Researcher: The target is RcsF from Pseudidiomarina sediminum: MRLWLAALVALGSLAGCATVPESIPAGELERASQVEFIQPYELSRTDVSFTHLGTVYGASCQSPLASEKASQQVAMIRLKLATLEQQGNRVVFKRCEQNGEGSCSSGWRCEGEAYQMNPLR

The starting minibinder is: SPREAEDAALRMFDIFLDFYVYILRQNGGDPNSRAARAARRFFQFFDSNVFQPILDAADDDDQ

A model of the two together, with the target as the first chain:
């Protein structure tokens, strides 16, 4: 039992590539954490109000010479930052797609719909 | 269900992000502290092995 847990942790460590914190400054991570993902069914809540702000995107791109791969985590965090730039605090997640188009040797792009959620009281 | 799994995965992402931000603050904002490095590795592991597969499956079913 304990040997298997140690193996899982070790394998996770060995699989460590470019991570979210290494690509994004701590201050931007703190701002991104102000935005929460919600599902479409939450828009029907009666205890809050929602204002739709528009479609937002976040991306991660590995430069051709960089050793760090693009990551979905970075794209997701940038999606939250884009939501914040629209004065939103919630984002409805639509999709993330992995692509290598353009000048990126690896890439991730996420899409969502930005909202401002306010308490009714 | 696939929608419930997607909801859970997105909530876990937000929890891990909040946790990582907390760990950074407790370590003076140092991303190279032992605790911050450990938190990053778990976040990446979760994303690659749990989060991505769930979101991919939910996206196919959400059509």
């Amino acid at each position: 039992m304990r040997l298997w847990l140690a193996a899982l942790v070790a394998l996770g460590s060995l699989a460590g590539c470019a991570t979210v914190p290494e690509s994004i400054p701590a201050g931007e991570l703190e701002r991104a954490s102000q935005v929460e993902f919600i599902q479409p069914y939450e828009l029907s809540r009666t205890d809050v109000s929602f204002t739709h702000l528009g479609t937002v995107y976040g991306a991660s791109c590995q430069s051709p010479l960089a050793s760090e791969k693009a990551s979905q985590q970075v794209a997701m965090i940038r999606l939250k930052l884009a939501t914040l730039e629209q004065q939103g605090n919630r984002v409805v997640f639509k999709r993330c797609e992995q692509n290598g188009e353009g000048s990126c040797s690896s890439g991730w792009r996420c899409e969502g719909e930005a909202y401002q959620m306010n308490p009714l009281r | 269900s696939p929608r419930e799994a997607e909801d859970a995965a997105l909530r876990m992402f937000d929890i891990f992000l909040d946790f990582y931000v907390y760990i950074l603050r407790q370590n003076g904002g140092d991303p190279n502290s032992r605790a911050a490095r450990a938190a990053r590795r778990f976040f990446q592991f979760f994303d690659s092995n749990v989060f991505q597969p769930i979101l991919d499956a939910a996206d196919d079913d959400d059509q």

Modeller: Every structure and binding outcome here comes from computation, not experiment.

Researcher: What does D14T do, in the binder's first helix?

Modeller: It is expected to reduce affinity. D14 hydrogen-bonds to the backbone of target F37 and forms a salt bridge with target K80. Threonine instead rests against target F37 and F93 in a different pose, so the lost carboxylate probably helps position the binder.

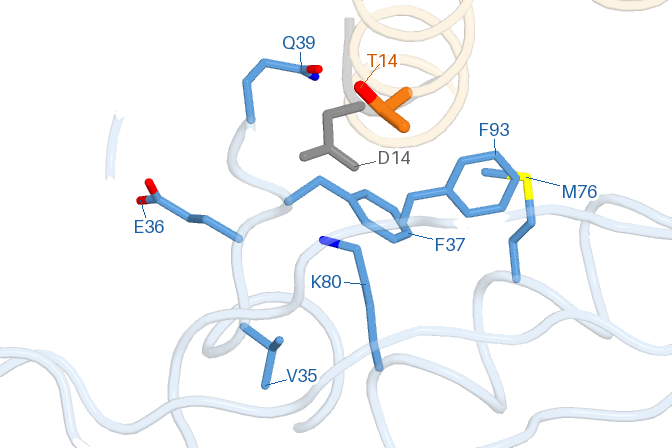
D14T near target F37, K80 and F93, with the old side chain gray, the new one orange and target residues blue. In every panel, a dashed line is a polar contact in that particular model; only those that persist from model to model count as bonds in the text.

Researcher: And Q44N, in the second helix?

Modeller: Predicted affinity is about unchanged. Q44 only grazes target T19 and Q73. Asparagine hydrogen-bonds to that glutamine without evident benefit, so the starting design remains the running best.

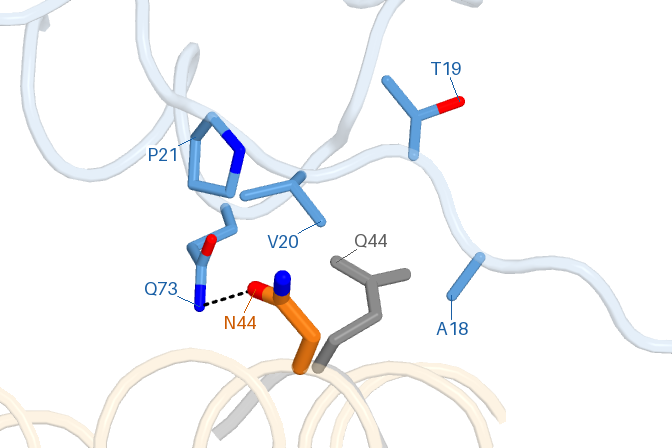
Q44N beside target T19 and Q73.

Researcher: What about L10Y/F51W, one substitution in each helix?

Modeller: The pair is expected to reduce affinity. L10 lies against target F37 and F93, whereas tyrosine meets target Q39, M76 and F93. Tryptophan reaches target M76, where F51 has no steady contact. This mutant alone cannot separate their effects.

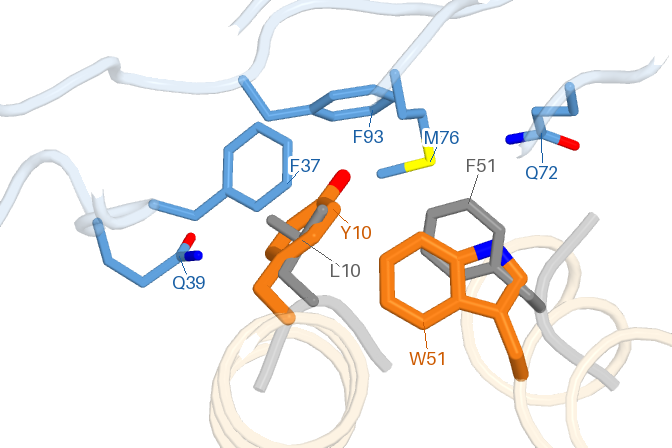
L10Y/F51W with target F37, Q39, M76 and F93.

Researcher: How does E6Y fare, early in helix 1?

Modeller: Reduced affinity is expected. E6 skims target Q39 and F93. Tyrosine settles against the latter, but binder D7 loses its hydrogen bond to target Y41, which may outweigh the aromatic contact.

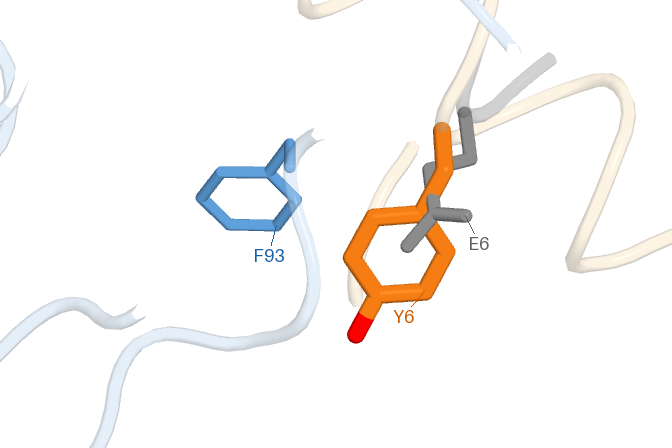
E6Y near target F93, with the old binder laid onto the new pose.

Researcher: And D14L/L17Q, in the same helix?

Modeller: This is expected to reduce affinity sharply, and no reliable pose emerges. Leucine cannot reproduce D14's polar bonds, while glutamine puts an amide where L17 touches target A32, S33 and K80. Either could contribute.

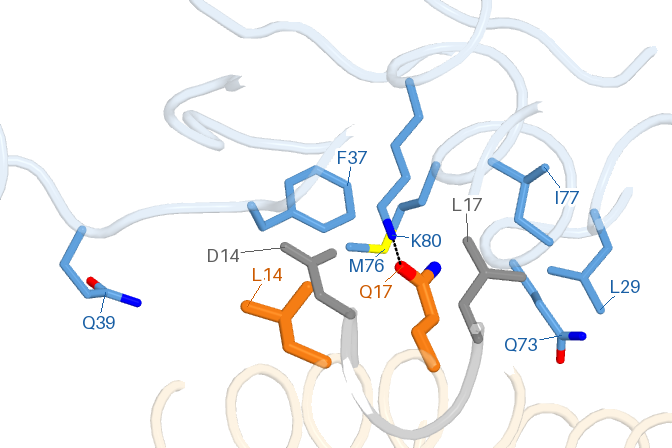
D14L/L17Q with target L29, F37 and K80.

Researcher: What happens with L55Q, in helix 2?

Modeller: Affinity is expected to hold level. Glutamine keeps leucine's contact with target F93 and adds a hydrogen bond to target Q72, while binder R40 loses its salt bridge to target E22. The substitution is not kept.

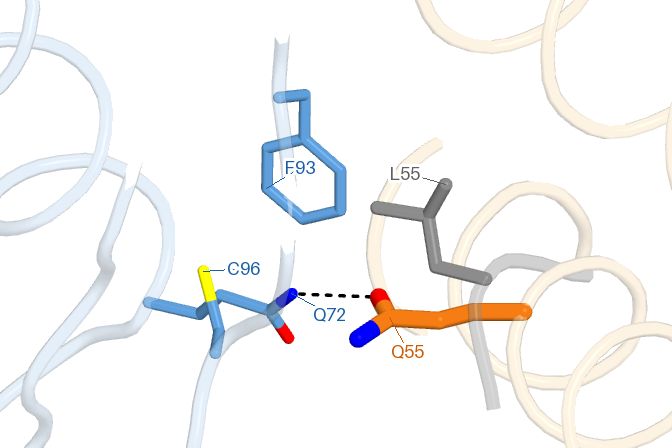
L55Q beside target Q72 and F93.

Researcher: And Q52G/L55I, in that same stretch?

Modeller: Little change is predicted, and neither is retained. Glycine largely gives up Q52's packing against target Q72 and W108, isoleucine still touches target F93, and binder R40 loses its salt bridge. Those lost contacts seem dispensable here.

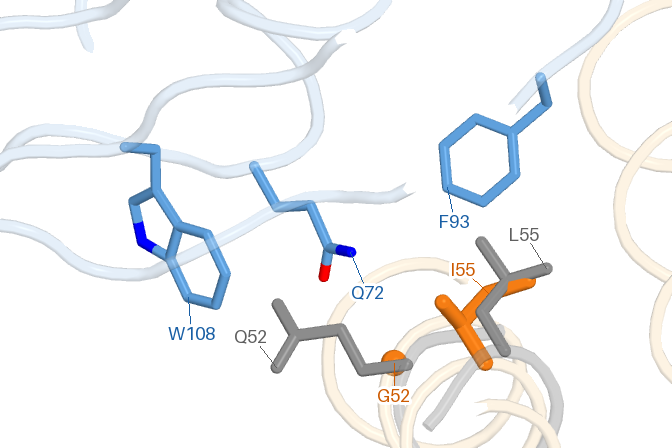
Q52G/L55I with target Q72, F93 and W108.

Researcher: What does L10Y do alone?

Modeller: It is expected to reduce affinity. Tyrosine retains leucine's contacts with target F37 and F93 and adds target Q39, so lost contacts do not explain it. This aromatic patch may prefer a smaller, wholly nonpolar side chain.

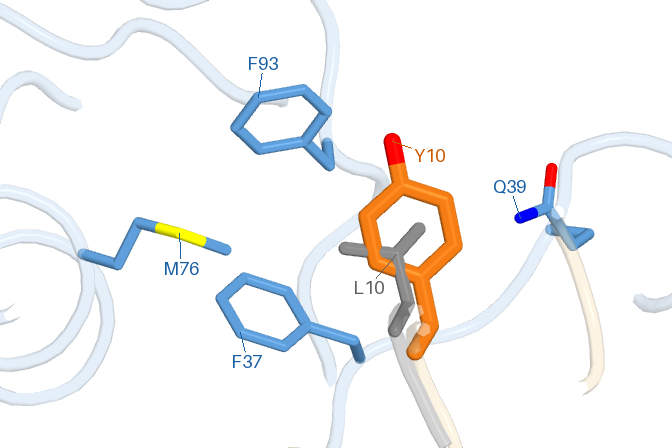
L10Y near target F37, Q39 and F93.

Researcher: How about Q44D/D47T, in helix 2?

Modeller: The pair is expected to enhance affinity and becomes the running best. Previously, Q44 brushes target Q73 and D47 leans on it. Now both positions hydrogen-bond to it, and threonine keeps the packing. Binder L17 also gains target L29 and I77, while binder R40 loses its salt bridge. Holding the target glutamine from neighbouring helical turns plausibly helps, but neither substitution can be credited alone.

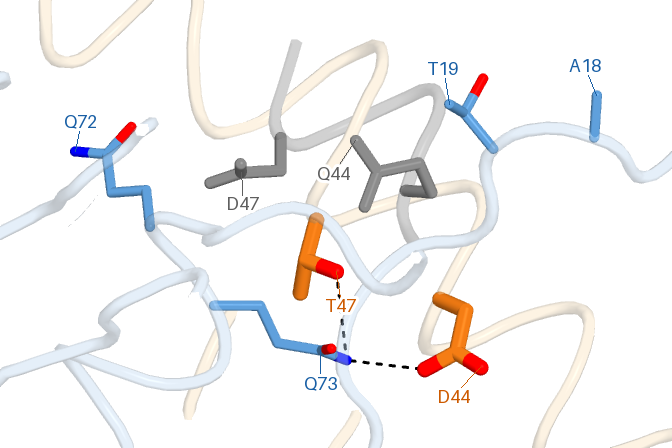
Q44D/D47T with target T19, Q72 and Q73.

Researcher: On that background, what does Y20Q do in helix 1?

Modeller: It is expected to reduce affinity. Tyrosine covers target A26 and L29, while glutamine scarcely reaches target L29 and Q73. The pose shifts, and binder R25 loses touch with target E30. The ring probably suits this nonpolar surface better than an amide.

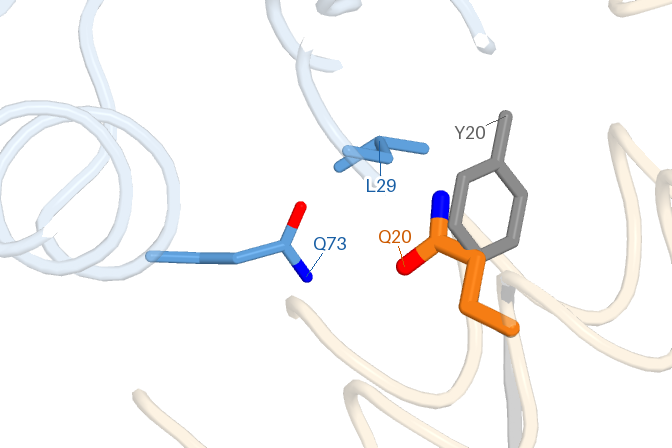
Y20Q near target L29 and Q73, with the old binder laid onto the new pose.

Researcher: And D7E, earlier in that helix?

Modeller: Enhanced affinity is expected, so it joins Q44D/D47T in the running best. At this stage D7 only rests against target Q39. Glutamate keeps that contact and both packs against and hydrogen-bonds to target Y41, presumably because its extra methylene gives it the reach.

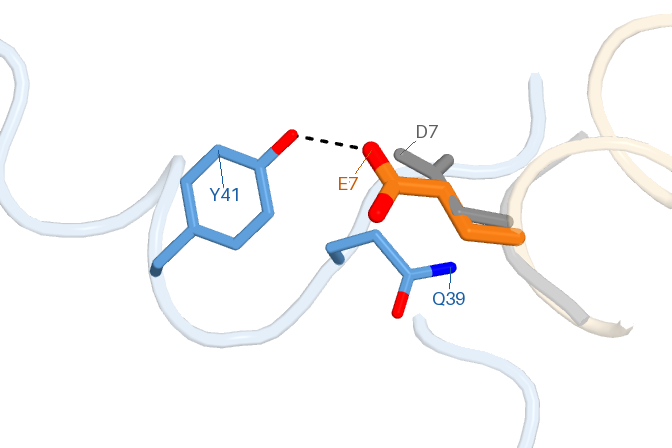
D7E beside target Q39 and Y41.

Researcher: What about D14Q/L17R?

Modeller: A large reduction in affinity is expected, and the binder cannot be placed with confidence. D14 normally pairs with target K80, and L17 nestles against target L29, S33, I77 and K80. Removing a negative charge and adding a positive one near that lysine is probably unfavorable, though the effects are not separated.

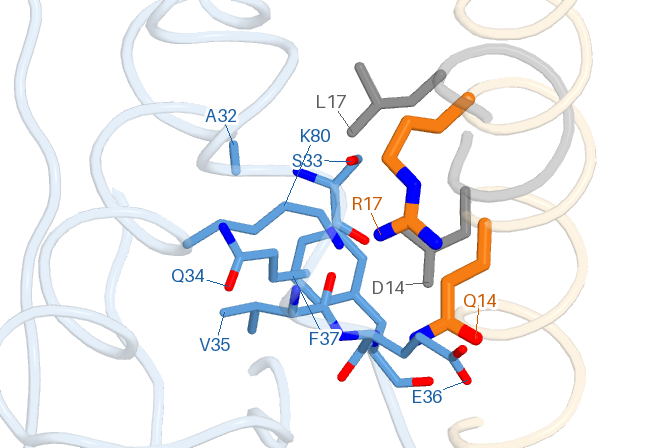
D14Q/L17R laid onto the earlier design's pose, near target S33, F37 and K80.

Researcher: And F43T, in helix 2?

Modeller: That is expected to reduce affinity greatly. Phenylalanine lies against target Q73, which threonine hardly reaches. Binder R11 also loses a salt bridge to target E42, though binder Q52 gains a hydrogen bond to target Q72. The ring's broad surface seems to matter more than its modest contacts suggest.

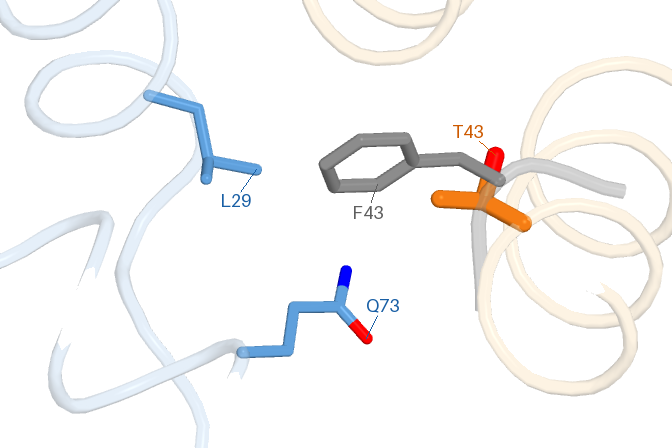
F43T with target L29 and Q73.

Researcher: How does F51M fare, further along that helix?

Modeller: It is expected to enhance affinity and is carried forward. F51 by now touches target M76, and methionine meets both that residue and target Q72. Binder L55 also gains target M76, while binder Q52 lets go of target Q72. A flexible nonpolar chain may fit here better than a rigid ring.

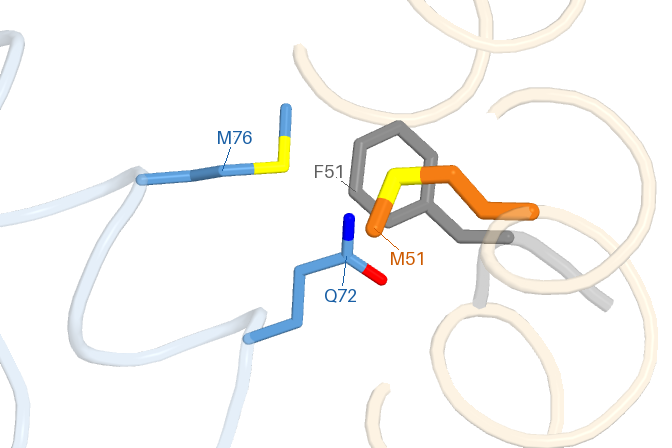
F51M beside target Q72 and M76.

Researcher: What about nearby S48E?

Modeller: No appreciable change in affinity is predicted. Neither side chain steadily contacts the target. Binder R40 gains a hydrogen bond to the backbone of target E22, but the running best stays as it is.

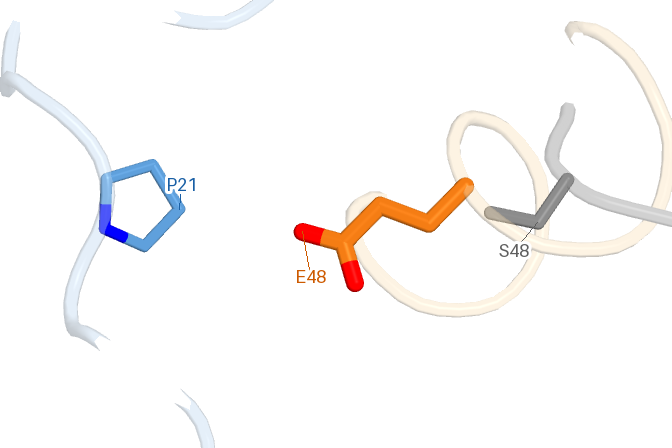
S48E with target P21.

Researcher: And A35D/D59H, toward opposite ends of helix 2?

Modeller: Expected affinity stays about the same, and neither is adopted. Binder position 35 has no lasting target contact either way. D59 grazes target R95 and histidine grazes target R95 and E97, so both positions look peripheral.

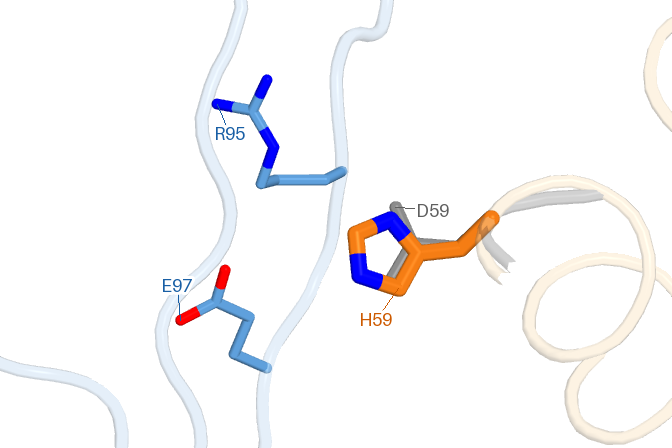
D59H near target R95 and E97, with the old binder laid onto the new pose.

Researcher: What does F13I do, in helix 1?

Modeller: It is expected to reduce affinity. Phenylalanine sits among target F37, Q73, M76, I77 and K80, of which isoleucine keeps only M76. Contacts further along the helix also rearrange. The smaller, branched side chain probably underfills the site.

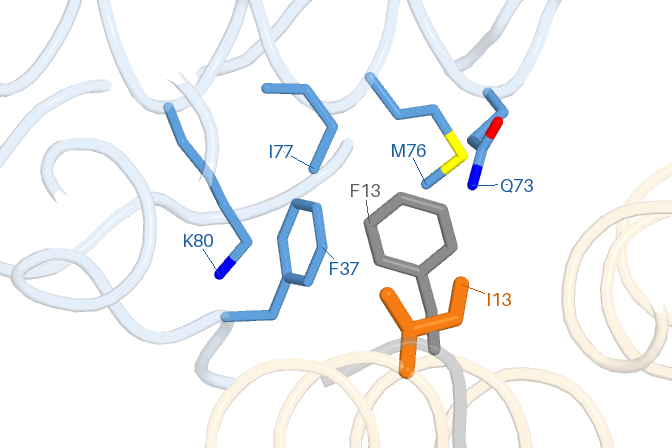
F13I among target F37, Q73, M76, I77 and K80.

Researcher: And E6Q/Q52E, one in each helix?

Modeller: Together they are expected to reduce affinity. Binder position 6 only brushes target F93 before and after, while position 52 moves from target W108 to target Q72. Both substitutions alter charge, and the contacts do not clearly explain the loss.

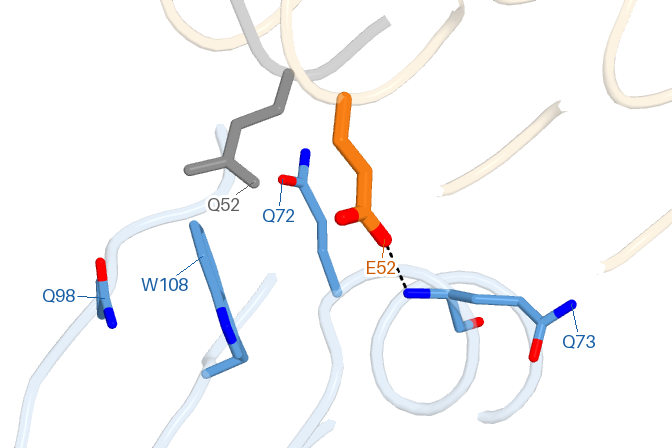
Q52E near target Q72 and W108.

Researcher: Which design is best overall?

Modeller: The one carrying D7E/Q44D/D47T/F51M, which together are expected to enhance affinity greatly over the start, with a confidently predicted interface. Its sequence is: SPREAEEAALRMFDIFLDFYVYILRQNGGDPNSRAARAARRFFDFFTSNVMQPILDAADDDDQ

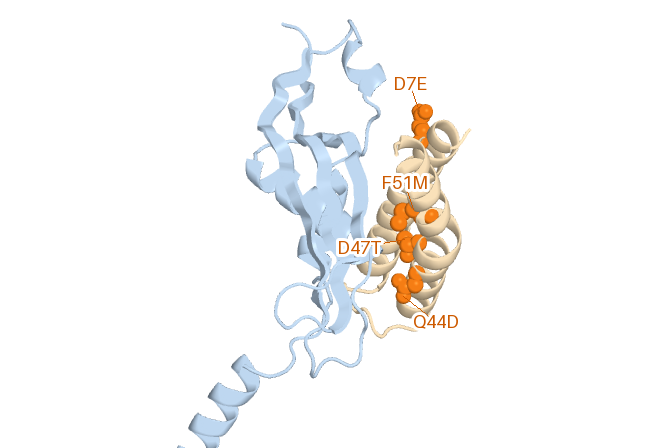
The final complex, with the target pale blue, the binder pale orange and side chains that differ from the start as orange spheres.

Researcher: What does this target want from a binder?

Modeller: On binder helix 1, the predictions favor a largely nonpolar face: leucine at 10 against target F37 and F93, phenylalanine at 13 among target F37, M76 and I77, and tyrosine at 20 over target L29. Leucine at 17 belongs to that face, though it is only ever changed together with position 14. Beside these, they favor aspartate at 14 for target K80 and the F37 backbone, and glutamate at 7 to reach target Y41.

On binder helix 2, they favor phenylalanine at 43 and the hydrogen-bonding pair D44 and T47 around target Q73, with flexible methionine at 51 against target Q72 and M76. Binder positions 35, 48, 55 and 59 appear tolerant of the substitutions tried.

The predictions argue against removing the binder's carboxylate at 14, especially alongside a polar or positive residue at 17, replacing the rings at 13, 20 or 43 with smaller side chains, or putting tyrosine at 6 or 10.